# Shaping a minibinder for a Parcubacteria peptidase

The target is a peptidase from the Parcubacteria group.

Target sequence: MATKFIIHGGFAGHVNDQNDAFFKEILQDTSDNPKVLLVYFAKELDRIPVNKEEDLVQFGRNKGSKSISLQVADEGSFVEQVKNADVIYLHGGNTLKLIETLKKFPRLRELVDGKVVAGESAGAYALSTLFYSKRASGDQASEGLGFVPVQTICHYSGENAEKLPENPKLETLLLPDYQYRVF

Starting minibinder: SSDLLELVFKAVIRADVRILDESETDEKVKIKFFDEDGKLKASVEPTKENPNQEKTMRLFRKYPDKYEITISD

The predicted pose of the binder on its target:
């Protein structure tokens, strides 16, 4: 299959109908036994347990009849983990830390060919070509990894759209919490 | 470290219990623990009737870095 990208605006850990749709979208095109790689590189260590709990709840409640396997990403094993995964899920947190860590793997774009790749908040920024985050970006848009030809604002509340440049090659994504787009 | 591992264990048990309470089918949870070379060293299958909390916590402390959690029907 073609690589499926899912860009999520934030707070995917909340249990609601919109986030249920997001987790069902992640699993929809997978086999009956998908392997999910949970990427917490953006997180501080003391936040990871809460995010693990949220993921177990969200994938568990939305798996239907599938038998899903969840693994936590580790930098030392990351290339092999990605090769074996059906789904790569990039969690939010510190956007620049996430991007710097992922850049250590220059063939990552090739490694995810044919998989489902989802990014929430900072994870959405990492998949984008350009993004604006008040915390991570100064006065101008910043660069993501460019896996998806979009320029993105997550947690969108009606502000800062003007921080994204006019660029006819990039689709502008203004994503409120809980909302997602598929590419 | 041990506090982080305890929270992961509680999350697995909480998800397992909630899935069983909300489903007409028996949901199963399996946790596999691997060494640094990727060799399977242990596994547990907690259930509502036998949560096996003490053994599961001991395994998380012994193999903290590599594990796989499977949730199935």
């Amino acid at each position: 299959m073609a690589t499926k990208f899912i860009i999520h605006g934030g707070f995917a850990g909340h249990v609601n109908d919109q986030n249920d749709a997001f987790f069902k979208e992640i699993l929809q095109d997978t086999s009956d036994n998908p392997k999910v790689l949970l990427v917490y590189f953006a997180k501080e260590l003391d936040r990871i347990p809460v995010n693990k709990e949220e993921d177990l709840v969200q994938f568990g409640r939305n798996k239907g009849s599938k038998s899903i396997s969840l693994q936590v990403a580790d930098e030392g094993s990351f290339v092999e983990q990605v090769k074996n995964a059906d789904v790569i899920y990039l969690h939010g947190g510190n956007t620049l830390k996430l991007i710097e860590t992922l850049k250590k793997f220059p063939r990552l774009r090739e490694l995810v060919d044919g998989k489902v790749v989802a990014g929430e908040s900072a994870g959405a920024y990492a998949l984008s070509t350009l993004f604006y985050s008040k915390r991570a970006s100064g006065d101008q848009a910043s660069e993501g990894l460019g896996f998806v030809p979009v320029q993105t604002i997550c947690h969108y509340s009606g502000e800062n759209a003007e921080k994204l440049p006019e660029n006819p090659k990039l689709e502008t994504l203004l994503l409120p919490d809980y909302q997602y787009r598929v590419f | 470290s041990s506090d982080l591992l305890e929270l992961v264990f509680k999350a697995v048990i909480r998800a397992d219990v909630r899935i069983l309470d909300e489903s007409e089918t028996d949901e199963k949870v399996k946790i596999k623990f691997f060494d640094e070379d990727g060799k399977l060293k242990a596994s547990v299958e907690p259930t509502k009737e036998n949560p096996n909390q003490e053994k599961t916590m001991r395994l998380f402390r012994k193999y903290p870095d590599k594990y796989e959690i499977t949730i199935s029907d």

Every complex described here is a computed model, and every binding outcome is a prediction rather than a measurement.

## The binder's first helix and third strand

The first mutant makes two changes to the binder, p.Arg18Ile in helix 1 and p.Ile71Gln in strand 3. Neither old residue has assignable contacts, because the starting design cannot be placed reliably on the target. This mutant may well bind less tightly than the start, according to the prediction. Its placement is also uncertain, so contacts cannot explain the loss.

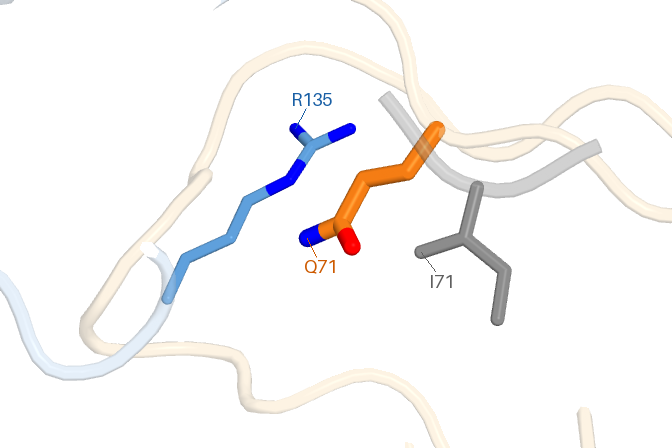
The p.Ile71Gln change near target Arg135, with the old binder laid onto the new pose, the old side chain in gray, the new one in orange and the target in blue. Each close-up shows one of several predicted models, with close polar atoms joined by dashes; the text follows the consensus of the predictions, so the two can differ.

Again from the start, p.Ala11Asn and p.Arg18Val alter helix 1 at positions with no known partners. Predicted binding worsens, and no dependable pose emerges. Asparagine and valine both suit helices less than the residues they replace, which may contribute.

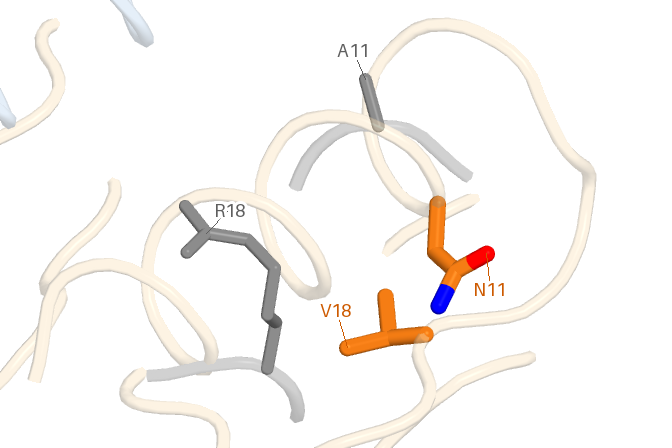
The p.Ala11Asn and p.Arg18Val changes, with the old binder laid onto the new pose and no target residue near enough to draw.

Next, p.Arg18Glu reverses a charge on the same helix, while p.Ile19Phe enlarges its hydrophobic neighbor. Expected affinity is diminished versus the start. The binder still has no clear position, leaving the cause open.

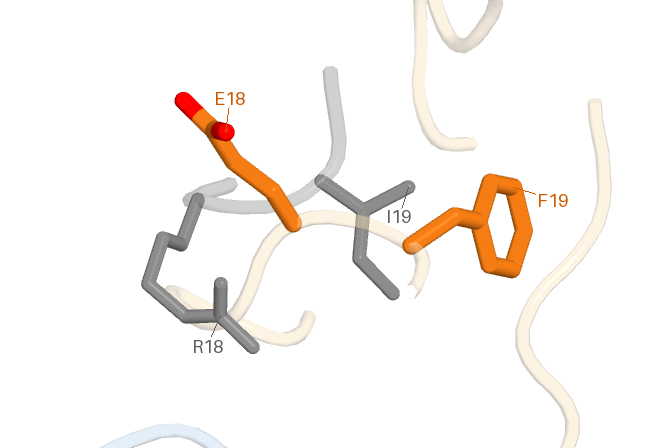
The p.Arg18Glu and p.Ile19Phe changes, with the old binder overlaid on the new pose and no target residue within drawing range.

Pairing p.Arg18Tyr with p.Tyr67Leu adds an aromatic ring to helix 1 and removes one from strand 3. The computed verdict is destabilizing for binding. The model is too uncertain to show what either new side chain touches.

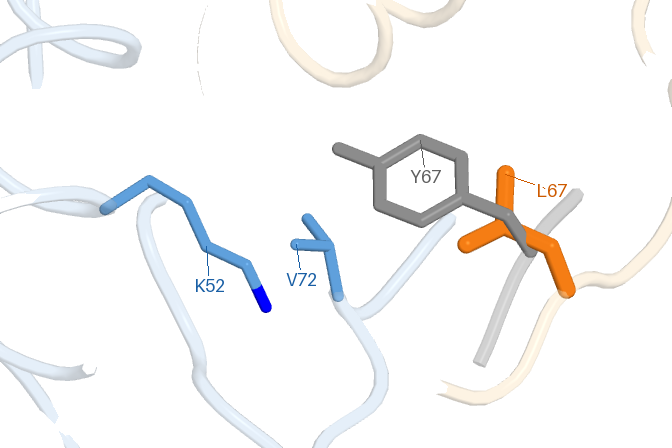
The p.Tyr67Leu change beside target Lys52 and Val72.

Another mutant combines p.Arg18Ile with p.Asp73His at the binder's C-terminus, again with no established contacts to compare. The model suggests it may well bind less tightly than the start, and its pose remains unresolved. Every replacement of Arg18 has now fared worse, hinting that arginine is useful there, although each came with a second change.

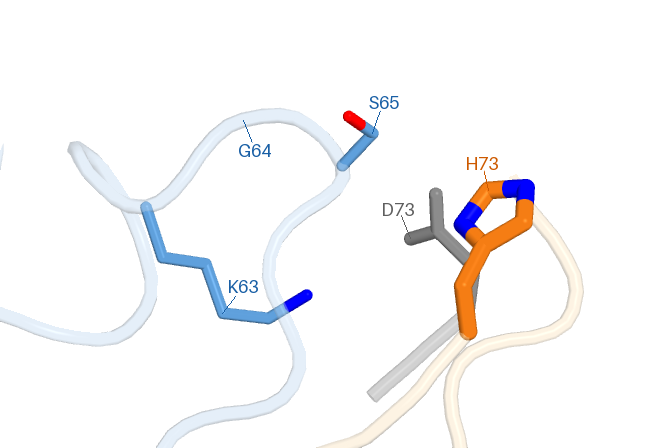
The p.Asp73His change beside target Lys63, Gly64 and Ser65.

With p.Arg14Tyr, a different helix 1 arginine, also without a known partner, becomes aromatic. Here predicted binding roughly holds. The tyrosine brings no trustworthy pose, and the start remains the best design so far.

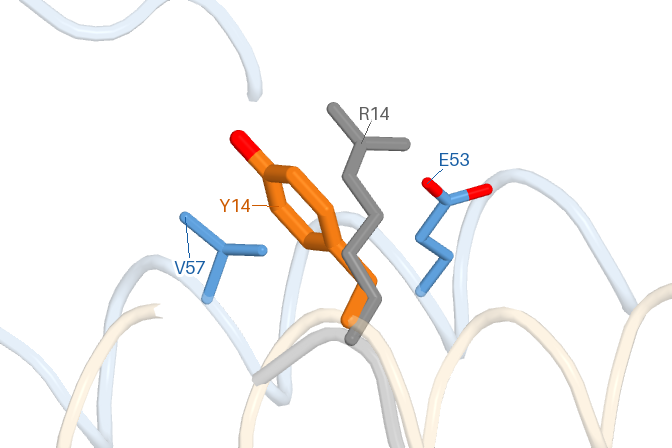
The p.Arg14Tyr change beside target Glu53 and Val57.

## Strand 3 and the C-terminus

Together, p.Glu68Leu in strand 3 and p.Asp73Ala at the tail remove acidic side chains whose contacts are unknown. Modeled affinity is diminished relative to the start. With the complex still poorly defined, neither change can be singled out.

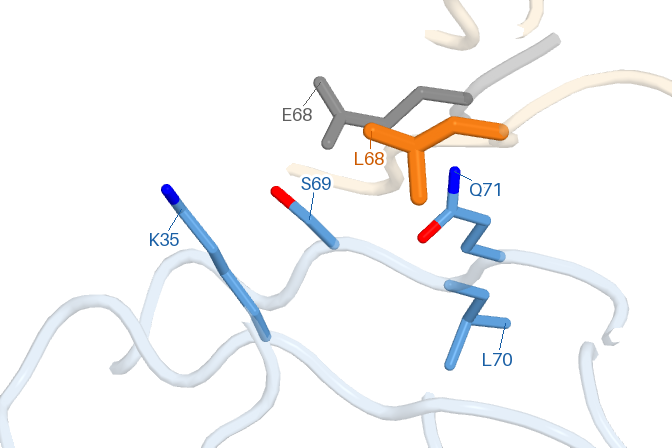
The p.Glu68Leu change among target Lys35, Ser69, Leu70 and Gln71.

On its own, p.Asp73Asn turns that terminal aspartate into a neutral amide of similar shape. The computed verdict is stabilizing for binding, and this becomes the best design so far. The binder now has a credible pose, with Asn73 hydrogen bonding to target Lys63 and the backbone of target Gly64. An amide can both donate and accept hydrogen bonds, which may help it settle against this loop.

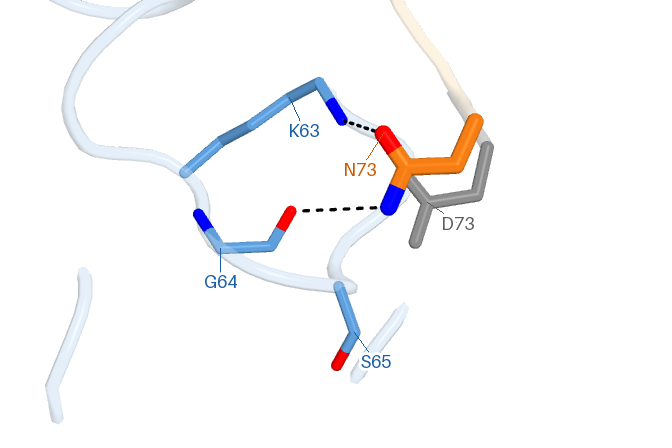
The p.Asp73Asn change beside target Lys63, Gly64 and Ser65.

Building on that design, p.Glu68Lys reverses the charge of a residue resting against target Ser69 and Gln71. Taken alone, the change may well loosen binding, the prediction says, and it is dropped. The reliable pose disappears too. Target Lys35 lies nearby, so one possibility is that this neighborhood prefers a negative charge.

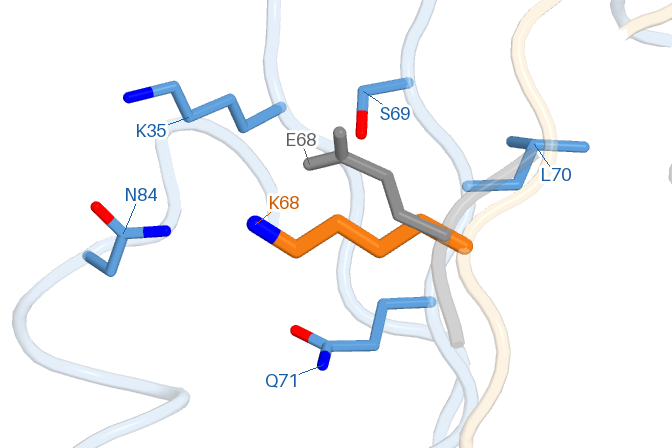
The p.Glu68Lys change among target Lys35, Ser69, Leu70, Gln71 and Asn84.

## The helix face, a loop and the strand edge

The next mutant joins p.Asp16Ile in helix 1 with p.Glu27Val in a loop. Asp16 has no consistent target contact, while Glu27 leans on target Lys63. Predicted binding improves greatly, and both changes are carried forward.

Ile16 also lacks a regular partner, and Val27 only grazes target Lys63. Elsewhere, binder Val8 now meets target Pro49 and binder Val12 meets target Leu56, while binder Ile71 loses its packing against target Ile68. The helix may be seating better, but the local contacts do not explain the gain or reveal which change drives it.

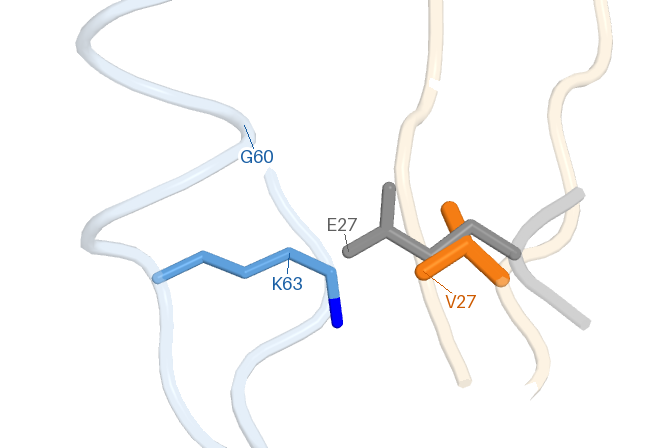
The p.Glu27Val change beside target Gly60 and Lys63.

In strand 3, p.Glu68Arg replaces the glutamate that still lies against target Ser69 and Gln71. Expected affinity is diminished versus the best design so far, so glutamate stays. Arginine touches and hydrogen bonds to both target residues, but binder Thr70 loses its hydrogen bond to target Ser69. The new bonds apparently fail to offset that loss or the reversed charge.

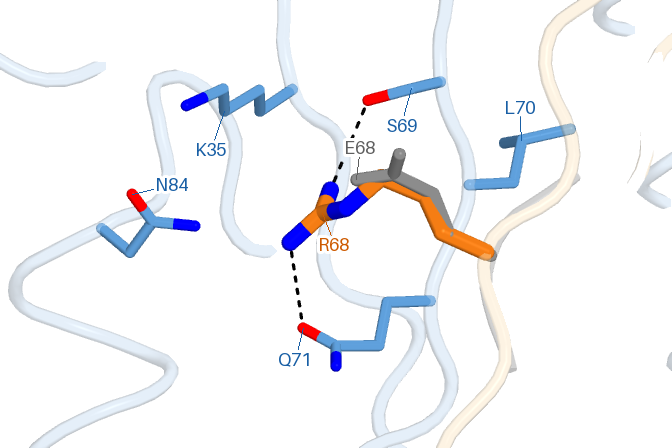
The p.Glu68Arg change among target Lys35, Ser69, Leu70, Gln71 and Asn84.

Back on helix 1, p.Val8Asp puts a short acid where valine touches target Pro49 and Lys52. The computed verdict is strongly stabilizing for binding, making this the best design so far. Asp8 forms a salt bridge with target Lys52. Farther along, binder Arg14 packs against target Glu53, binder Arg18 forms a salt bridge with that same glutamate, and binder Glu68 gains a hydrogen bond to target Gln71. Giving the lysine an opposite charge plausibly anchors the helix in a position that helps these other pairs meet.

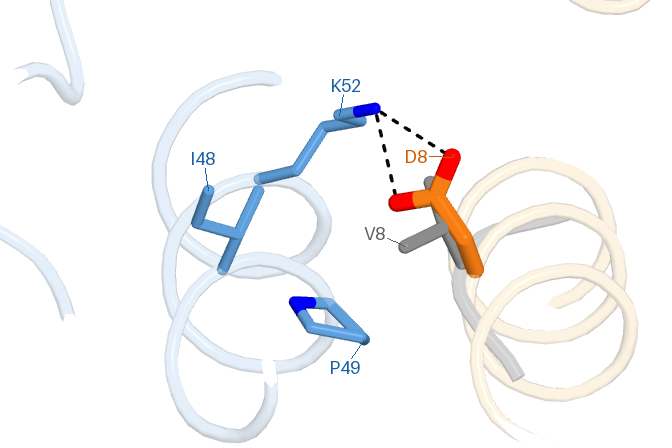
The p.Val8Asp change beside target Ile48, Pro49 and Lys52.

From there, p.Ala15Val enlarges a helix residue tucked against target Glu53 and Leu56. It comes with p.Glu68Asn, which shortens and neutralizes the residue touching target Ser69 and bonding to target Gln71. This mutant may well bind far less tightly, by the prediction, and is set aside.

Val15 keeps alanine's partners, while Asn68 has only a hydrogen bond to target Ser69. Binder Leu4, Ala11 and Val12 lose contact with target Asp46, Pro49 and Leu56, respectively. The branched valine may wedge the helix away, though losing Glu68 could also be responsible.

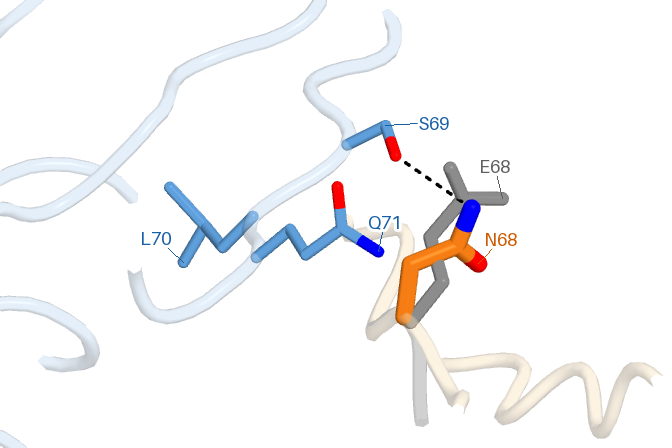
The p.Glu68Asn change beside target Ser69, Leu70 and Gln71.

## Around target Lys63, Lys52 and Leu56

Next come p.Pro46Leu, at a strand 2 position with no lasting target contact, and p.Asn73Asp, which restores the original tail residue where asparagine hydrogen bonds to target Lys63 and Gly64. Predicted binding improves, and both changes are kept.

Asp73 trades those hydrogen bonds for a salt bridge with target Lys63, while Leu46 finds no steady partner. Binder Arg18 loses its salt bridge to target Glu53, and binder Glu68 its hydrogen bond to target Gln71. Since asparagine beat aspartate earlier, the preference at position 73 may depend on how the rest of the binder sits. Alternatively, the gain may come from removing proline, which fits poorly in most strands.

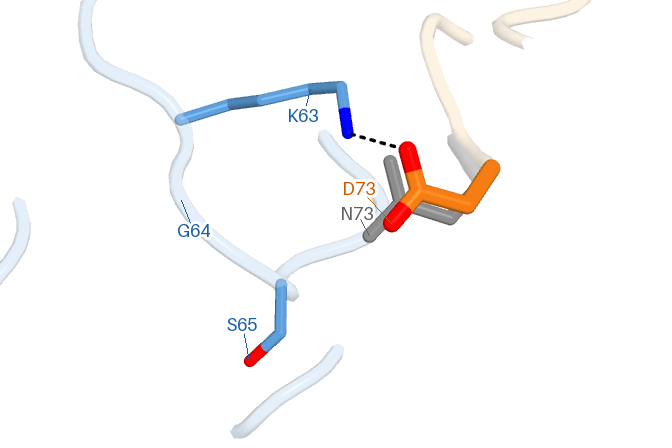
The p.Asn73Asp change beside target Lys63, Gly64 and Ser65.

On this background, p.Asp8Glu lengthens the acid paired with target Lys52, and p.Thr70Ile replaces the strand 3 threonine that hydrogen bonds to target Ser69. Modeled affinity is diminished, so neither is kept. Glu8 retains the salt bridge and also touches target Pro49. Ile70 merely rests on target Ser69, which now bonds to binder Glu68. Binder Leu4 and Arg14 lose their packing against target Asp46 and Glu53, respectively. Either a shifted helix or the missing threonine hydroxyl could account for the decline.

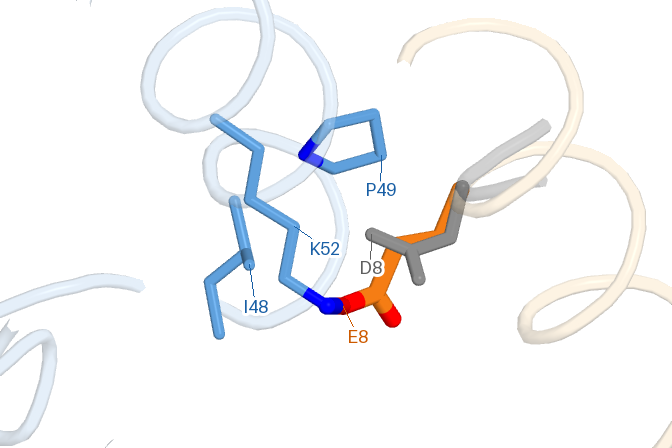
The p.Asp8Glu change beside target Ile48, Pro49 and Lys52.

The change p.Ile69Leu moves a side-chain branch in strand 3, where isoleucine touches target Leu56 and pairs backbone to backbone with target Leu70. The computed verdict is about neutral for binding, and Ile69 stays. Leucine preserves both interactions, suggesting that either hydrophobic shape fits.

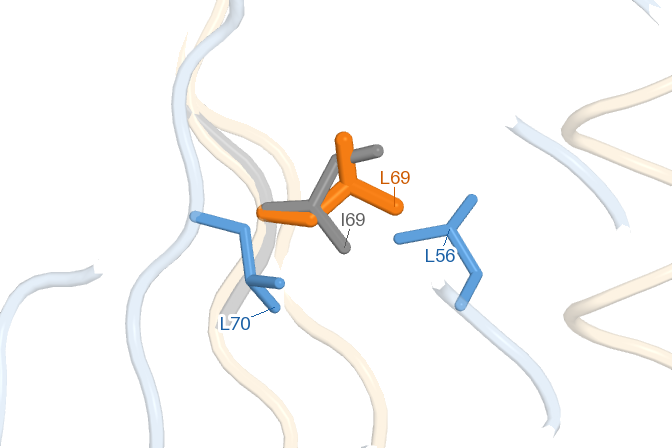
The p.Ile69Leu change beside target Leu56 and Leu70.

## The whole interface

The best design overall carries p.Val8Asp, p.Asp16Ile, p.Glu27Val and p.Pro46Leu, with position 73 back at aspartate. It is predicted to bind far better than the start, through a confidently modeled interface.

Final sequence: SSDLLELDFKAVIRAIVRILDESETDVKVKIKFFDEDGKLKASVELTKENPNQEKTMRLFRKYPDKYEITISD

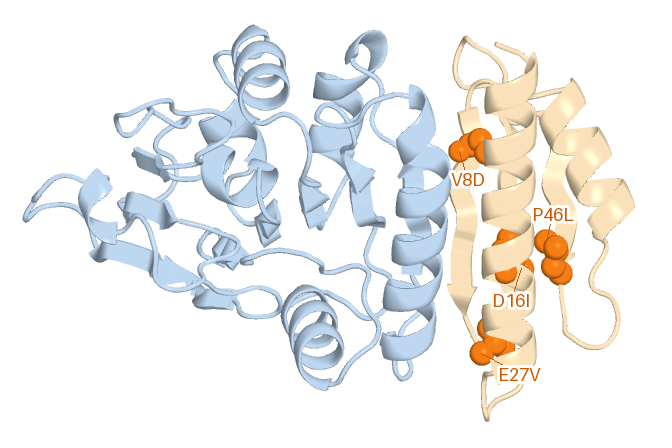
The final complex, with the target in pale blue, the binder in pale orange and side chains that differ from the start as orange spheres.

Against the target's helix, the predictions favor a hydrophobic patch flanked by complementary charges. Binder Val12, Ala15, Ile19 and Ile69 gather around target Leu56, with leucine also tolerated at position 69. Binder Leu4, Ala11 and Arg18 extend the packing to target Asp46, Pro49 and Val57, respectively. Binder Arg14 pairs with target Glu53, and the best-supported single choice is a short acid at binder position 8, facing target Lys52.

Along the target's strand, they favor backbone pairing, from binder Ile69 and Ile71 to target Leu70 and Ile68. Polar side chains support it, with binder Glu68 against target Ser69 and Gln71, and binder Thr70 hydrogen bonding to that serine. At the tail, aspartate or asparagine can engage target Lys63, depending on context.

The clearest thing to avoid is a positive charge at binder position 68. More tentatively, because these changes came in pairs, the predictions also discourage replacing Arg18, enlarging Ala15 or giving up the hydroxyl of Thr70.